# Side-chain replacements in a minibinder against a DinB superfamily protein

The target was a DinB superfamily protein from Pseudovibrio axinellae.

Target sequence: MTSPSKVIMRSLDQSGTKLRSLSESMSDDEFFAEDQTGMSVAWHYCHLLSLEDWTVNRVILEGKPKLPFEFRDAFRGGRPITDQDRGLFPTKLKLESDFSRTRESSLLVLSKFDDSNWNRSTPNDCRFATLGDVWENLANDSWWHIGYVAATVPRCVGSLQATMKPRFYSTDLDDINLSN

Starting minibinder: DEDDDDDDDFDDDFDAGDEAFDALKRLIARLIAKIFRSGDFSDRDFQIIRRLFRLARRLRMRMFYRRRDRR

Computed backbone of the complex, before any changes:
């Protein structure tokens, strides 16, 4: 039976690699283009970077987040992005690099994680019950945002369409399972 | 210490304001991980994911309006 820390390490590594592969061929215009709710690929990156910083540095290591409060507050989710928040975006290349480096550091932390610690309680002010729950949340949220990007960003949709032969390319957007 | 908020209620997209939505997000996250782990990404998988996120987007838009009215 594979240990839970090894399962999560694989999931975090795969999700980090997948997100980078989706974004690295995008132009800056594509990377920062907003959907109807104000989310962009850049927003998803900033959100995940902030979540990972909080997860590892605040909850797991019981220190302080490395990102400034203004950044973390801007990208925590649950509210519409403002023009002031947009002013906080790093460049695409810096954001991709910071995310990859942060994920690599997180994996190093997890690689030293004793499986006996998986069920330890989080600090008093954390909404997750155990340290394992916090690690699992990071992996699940990573996949959620990757799926969102892959399914909703026009660049990713157009790129998928370009690799399919026309006869496989159905007009089944009239699939009535999700009638308007 | 200059951080004026030792805030552990960082709210990601798993915001606890709606347990049904949180459960949906976890199920969708598991599905996405399985799809990408298998390697192949069928047109059917793509259409299923698009429809699930279209639903999630509609629920998220309703949550935006509800959060605007929060007291």
């Amino acid at each position: 039976m594979t240990s839970p820390s090894k399962v999560i390490m694989r999931s975090l590594d795969q999700s980090g690699t997948k997100l980078r592969s989706l974004s690295e061929s995008m132009s800056d215009d594509e990377f920062f283009a907003e959907d109807q709710t104000g989310m962009s690929v850049a927003w998803h990156y900033c959100h995940l970077l902030s979540l990972e910083d909080w997860t590892v540095n605040r909850v797991i290591l019981e220190g302080k987040p490395k990102l400034p409060f203004e950044f973390r507050d801007a990208f925590r989710g649950g509210r519409p992005i403002t023009d002031q928040d947009r002013g906080l975006f790093p460049t695409k290349l810096k954001l991709e690099s910071d995310f990859s480096r942060t994920r690599e550091s997180s994996l190093l932390v997890l690689s030293k994680f004793d499986d006996s610690n998986w069920n330890r309680s989080t600090p008093n002010d954390c909404r997750f019950a155990t340290l394992g729950d916090v690690w699992e949340n990071l992996a699940n949220d990573s996949w959620w945002h990757i799926g969102y990007v892959a399914a909703t960003v026009p660049r990713c949709v157009g790129s998928l369409q370009a690799t399919m032969k026309p006869r496989f390319y159905s007009t089944d957007l009239d699939d009535i399972n999700l009638s308007n | 210490d200059e951080d004026d908020d030792d805030d552990d209620d960082f709210d990601d997209d798993f915001d606890a304001g709606d347990e049904a939505f949180d459960a949906l997000k976890r199920l969708i996250a598991r599905l996405i991980a399985k799809i990408f782990r298998s390697g192949d990404f069928s047109d059917r998988d793509f259409q299923i994911i698009r429809r699930l996120f279209r639903l999630a987007r509609r629920l998220r838009m309703r949550m935006f309006y509800r959060r605007r009215d929060r007291r």

All structures and binding effects described here were computed, not measured.

## The binder's first helix and outlying positions

The first design, D22F/D43R, was a better predicted binder than the start and became the current lead. In binder helix 2, Asp22 had lacked a steady partner, whereas Phe22 lay against target Arg127, a pairing that suits an aromatic ring. In helix 3, Arg43 gave up the aspartate's contact with target Met164 and only grazed Gln161. The binder also shifted, bringing its Phe14 onto target Trp54, so the gain had no single clear source.

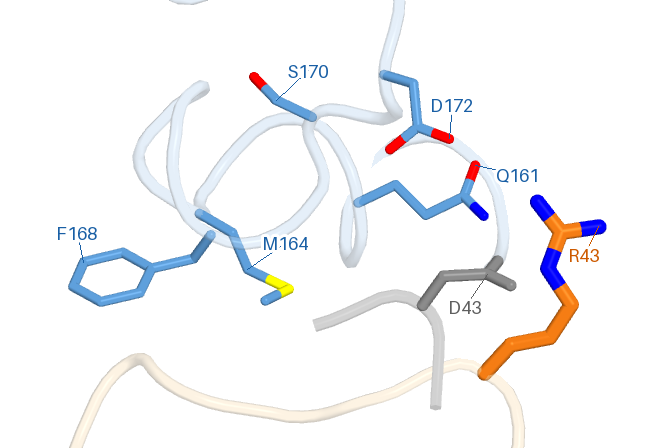
D43R near target Gln161 and Met164, with the old side chain gray, the new one orange and target residues blue. Here and below, any dashes link polar atoms that lie close in one sampled model; the description keeps to bonds found in a majority of the models.

D4S/R60Y scored below the current lead. Binder loop position 4 had no lasting contact before or after. Arg60 in helix 3 had skimmed the target, and Tyr60 rested on target Met39. However, the binder moved, separating its Asp13 from target Arg127 and Asn137 and its Phe14 from Trp54, which may have outweighed the new packing.

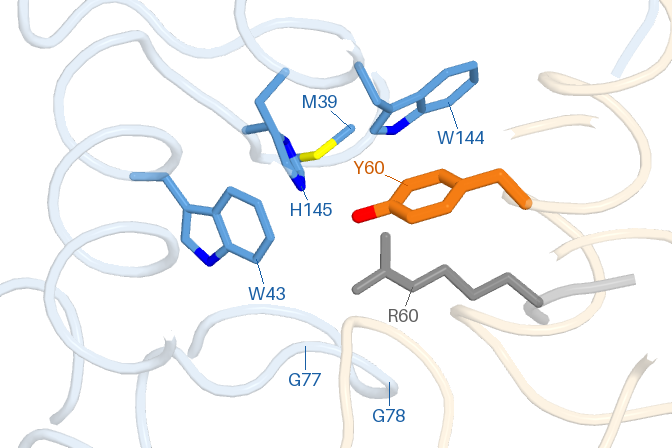
R60Y near target Met39, Trp43, Gly78 and Trp144.

With D13E/R37L, predicted binding was essentially unchanged, and the lead stayed. Binder Asp13 had hydrogen-bonded to target Arg127 and Asn137; the longer Glu13 lost those bonds but remained near the like charge of Asp141. In helix 2, Leu37 packed against target Gln14 and Trp143, where arginine had only brushed Gln14. Loss and gain may have cancelled.

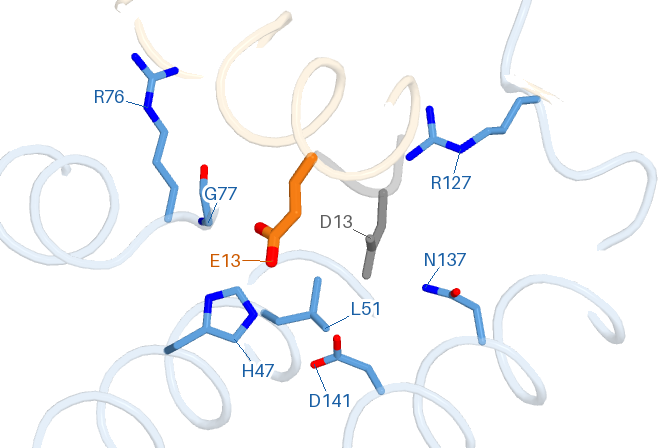
D13E near target Arg127, Asn137 and Asp141.

F14P/F41L was predicted to weaken binding. Binder Phe14 had occupied a hydrophobic target patch including Trp54, Val59 and Phe128, with a backbone hydrogen bond to Arg127. Proline, lacking both an aromatic ring and an amide hydrogen, kept none of this, and the binder shifted. Leu41 in the binder's loop preserved contact with target Leu160 and Met164, making Pro14 the likelier cause.

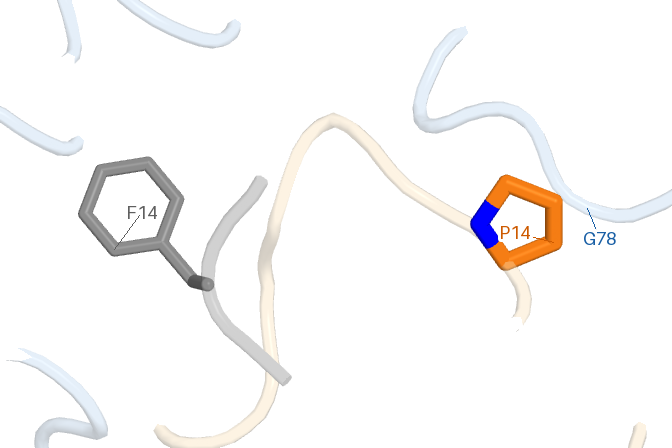
F14P near target Gly78, with the old binder laid onto the new pose.

Computed binding also went down with F14A/F53R, and this binder could not be placed reliably. In the lead, Phe14 had covered the target's Trp54 patch, and Phe53 in helix 3 had lain on target Trp144, Gly147 and Tyr148. Trading these rings for a methyl group and a charge plausibly removed too much hydrophobic packing.

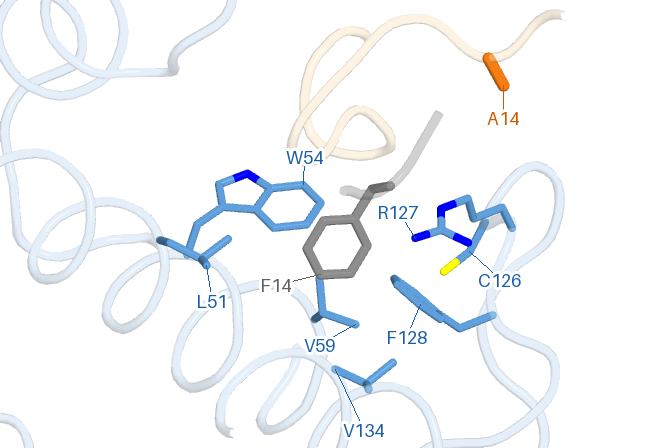
F14A near target Trp54, Val59 and Phe128, with the variant laid onto the earlier design's pose.

## Along binder helices 2 and 3

R26Q/R60Y was a far better predicted binder and became the current lead. Binder Arg26 had scarcely reached target Asn140, whereas the Gln26 amide hydrogen-bonded to both Asn137 and Asn140. In a shifted pose, Tyr60 replaced a loosely placed arginine, settling against target Thr37, Met39, Gly77 and Gly78 and bonding to the Gly78 backbone. Since R60Y had also appeared in a poorer design, any benefit from it apparently depended on the accompanying replacement or the pose.

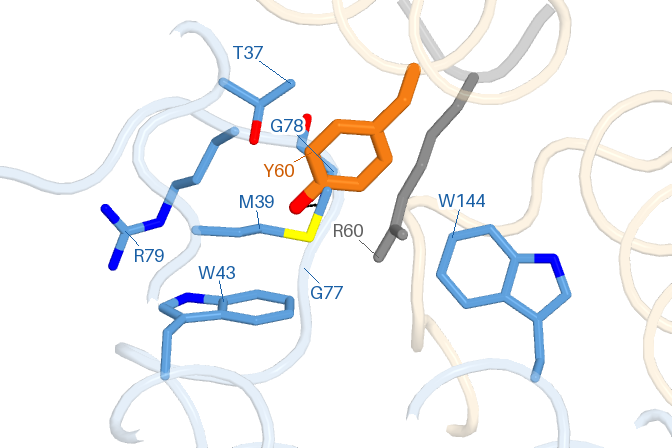
R60Y near target Thr37, Met39, Gly77 and Gly78.

Predicted binding was sharply reduced by R43G/R57Y. Binder Arg43 had little contact to lose, although glycine can loosen a helix. Arg57 had formed a salt bridge with target Asp35, hydrogen-bonded to Tyr148 and lain along Gln36 and Thr37. Neutral Tyr57 merely packed against Tyr148, and the binder moved, pulling its Tyr60 off target Gly78. Losing that polar network probably contributed.

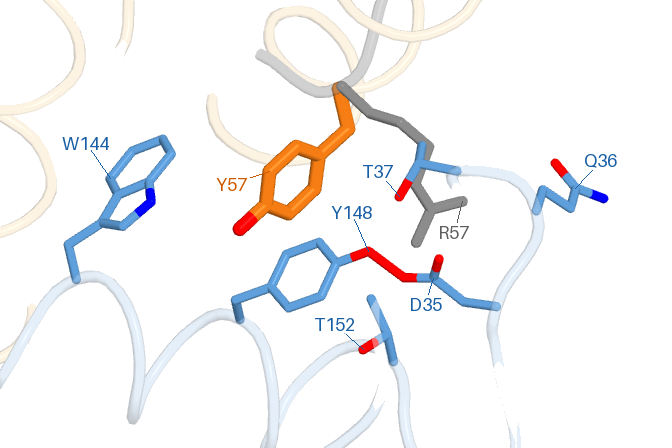
R57Y near target Asp35, Gln36, Thr37 and Tyr148.

A56G/R67M scored far below the lead and yielded no dependable bound structure. Both helix 3 residues had made only glancing contacts, Ala56 with target Trp144 and Arg67 with target Gly78. Those contacts did not explain the drop, though a mid-helix glycine may have destabilized the binder.

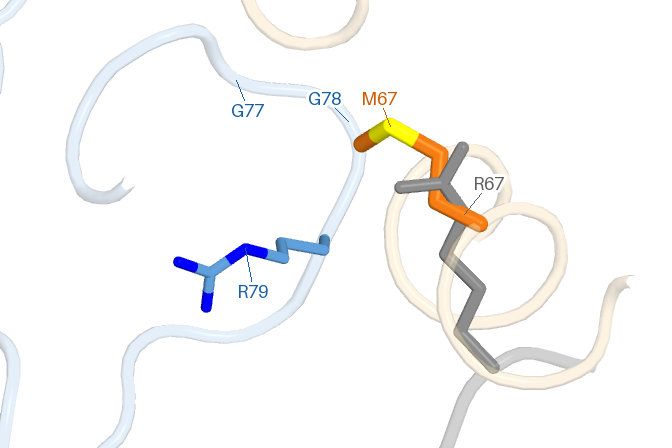
R67M near target Gly77, Gly78 and Arg79, with the variant laid onto the earlier design's pose.

D6S/K25R was predicted to weaken binding greatly. Binder loop position 6 stayed peripheral. Lys25 in helix 2 had paired with target Asp141, packed against Trp144 and hydrogen-bonded to His145. Arg25 kept the salt bridge but exchanged His145 for Asn137, and the shifted binder lost the contacts of its Phe21 and Ala29 with target Trp144. The bulkier guanidinium may have fitted poorly despite carrying the same charge.

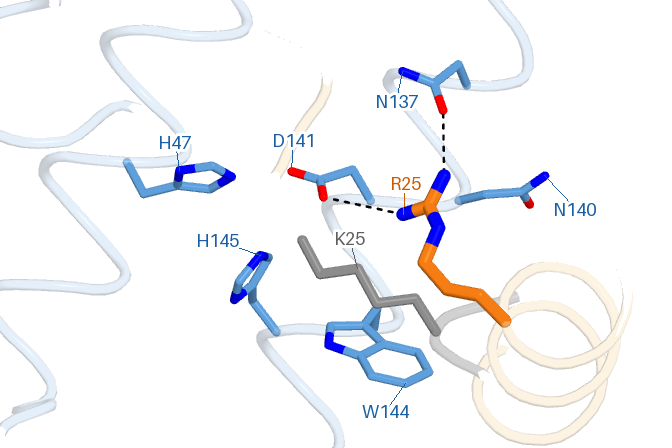
K25R near target Asn137, Asp141, Trp144 and His145.

## The target's hydrophobic patches

Computed binding went up with D11F/I32T, which became the current lead. In binder helix 1, Asp11 had only brushed target Trp54. Phe11 nestled among target Leu51, Trp54, Val59, Cys126 and Phe128 and made a backbone hydrogen bond to Arg127. Binder Phe14, an earlier occupant of that patch, now met target Trp144. In helix 2, the smaller Thr32 retained target Trp143 but lost Gly147. The added ring was the likelier contributor, although it was never tested alone.

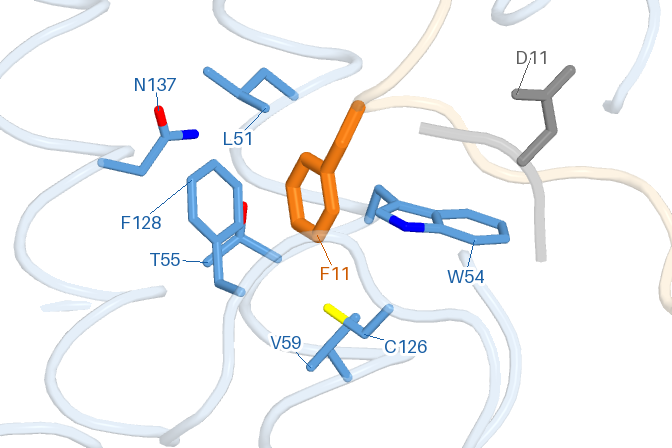
D11F near target Leu51, Trp54, Val59 and Phe128, with the old binder laid onto the new pose.

I35H/F46V was a poorer predicted binder. Unlike isoleucine, His35 in binder helix 2 reached target Leu160 and bonded to its backbone. However, Phe46 in helix 3 had spanned target Ala150, Ala151, Val157, Leu160, Gln161 and Met164, and Val46 retained only Leu160. Valine was probably too small for this broad, mostly nonpolar surface.

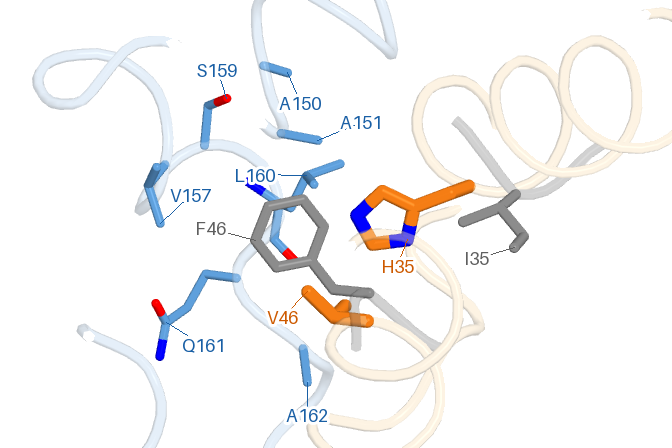
F46V and I35H near target Ala150, Val157 and Leu160.

F22Y/I49L left predicted binding about the same and was not carried forward. Binder Tyr22 kept the phenylalanine's contact with target Arg127 but lost Phe128, while Leu49 in helix 3 sat more firmly on target Ala151 than isoleucine had. These conservative replacements seemed to trade one small contact for another.

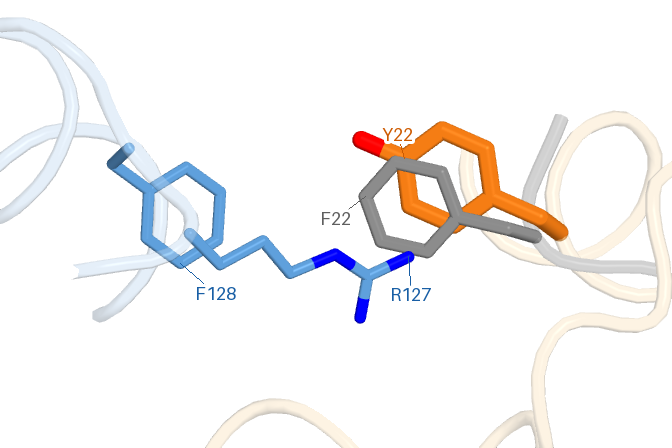
F22Y beside target Arg127 and Phe128.

## Binder helix 3 and its surroundings

Predicted binding was reduced with M61L/R67A. Binder Leu61 touched target Gln36 and Thr37 as methionine had, and Ala67 gave up only a faint contact with target Gly78, so local contacts explained little. Farther away, binder Phe10 left target His47, Phe11 lost its bond to target Arg127, and Asp13 approached the like charge of target Asp141.

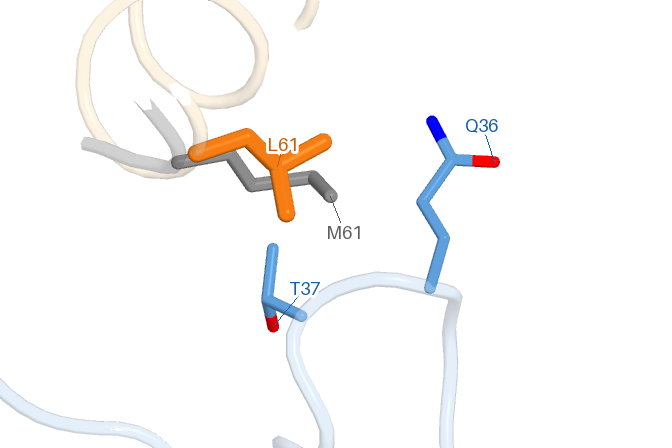
M61L beside target Gln36 and Thr37.

D13P/F53P was a far poorer predicted binder. Binder Pro13 lost the aspartate's salt bridge with target Arg76. Pro53 kept target Tyr148 and Ala151 but no longer covered Trp144 and Gly147, and the pose changed. Prolines in helices 1 and 3 may have distorted the backbone as well as removing useful side chains.

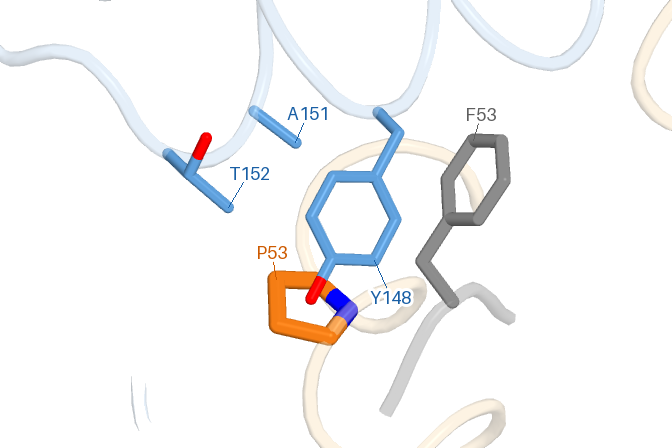
F53P near target Tyr148, Ala151 and Thr152, with the old binder laid onto the new pose.

Computed binding fell steeply with Q26S/R50M. Binder Gln26 by then only grazed target Asn137 and Asn140, and the shorter serine had no steady partner. Binder Arg50 had packed against target Ala151 and Val157 and hydrogen-bonded to the Ala151 backbone. Methionine, whose side chain cannot donate such a bond, kept only the Ala151 packing, which may account for part of the loss.

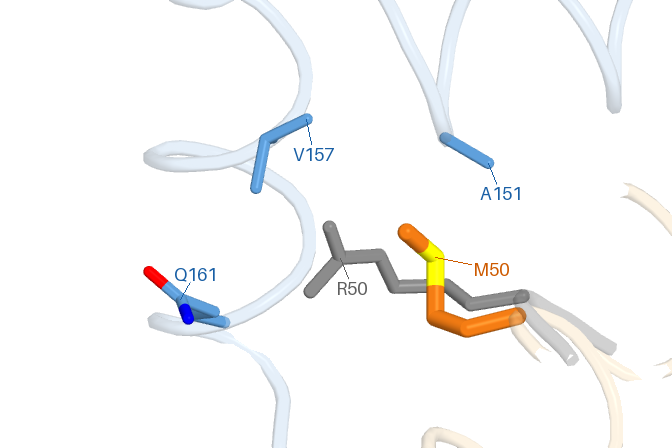
R50M near target Ala151, Val157 and Gln161.

R30A/R50P likewise scored far below the lead. Ala30 in binder helix 2 lost just a marginal contact with target Asn140, but Pro50 gave up both target Ala151 and Val157 and may have bent helix 3. Binder Phe11 and Phe22 also lost interactions with target Arg127.

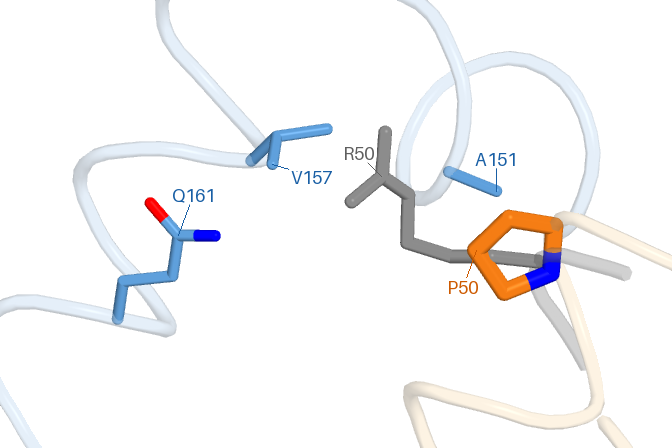
R50P near target Ala151, Val157 and Gln161.

## The whole interface

The best design combined D22F/D43R, R26Q/R60Y and D11F/I32T. It was a far better predicted binder than the start, with a confidently modelled interface.

Final sequence: DEDDDDDDDFFDDFDAGDEAFFALKQLIARLTAKIFRSGDFSRRDFQIIRRLFRLARRLYMRMFYRRRDRR

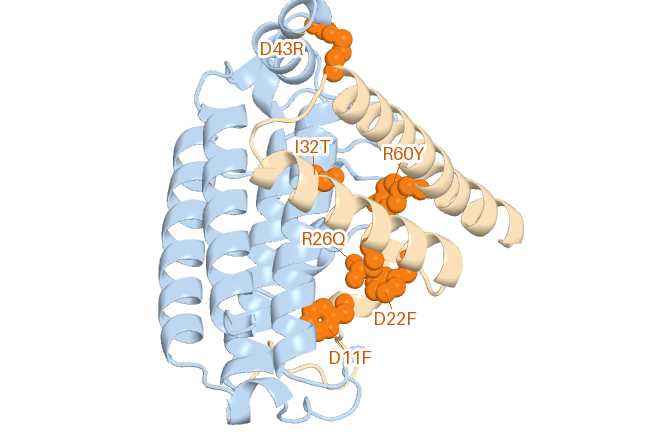
The final complex, with the target pale blue, the binder pale orange and side chains that differ from the start as orange spheres.

The predictions favored aromatic binder residues on the target's hydrophobic surfaces: Phe10 and Phe11 around Leu51 and Trp54, Phe14 and Phe53 at Trp144, and Phe46 around Val157 and Leu160. They also favored designs with a ring at binder position 22 against target Arg127, and with Tyr60 at the target's Gly78 loop when accompanied by binder Gln26. The preferred polar pairings were binder Lys25 with target Asp141, Arg57 with target Asp35, and Arg50 with the backbone of target Ala151.

Because replacements came in pairs, these individual preferences remained inferences. Overall, the predictions favored keeping interface rings large, avoiding proline and glycine in the helices, and leaving the binder's Lys25, Arg50 and Arg57 in place, even where a substitute offered the same charge, as at position 25.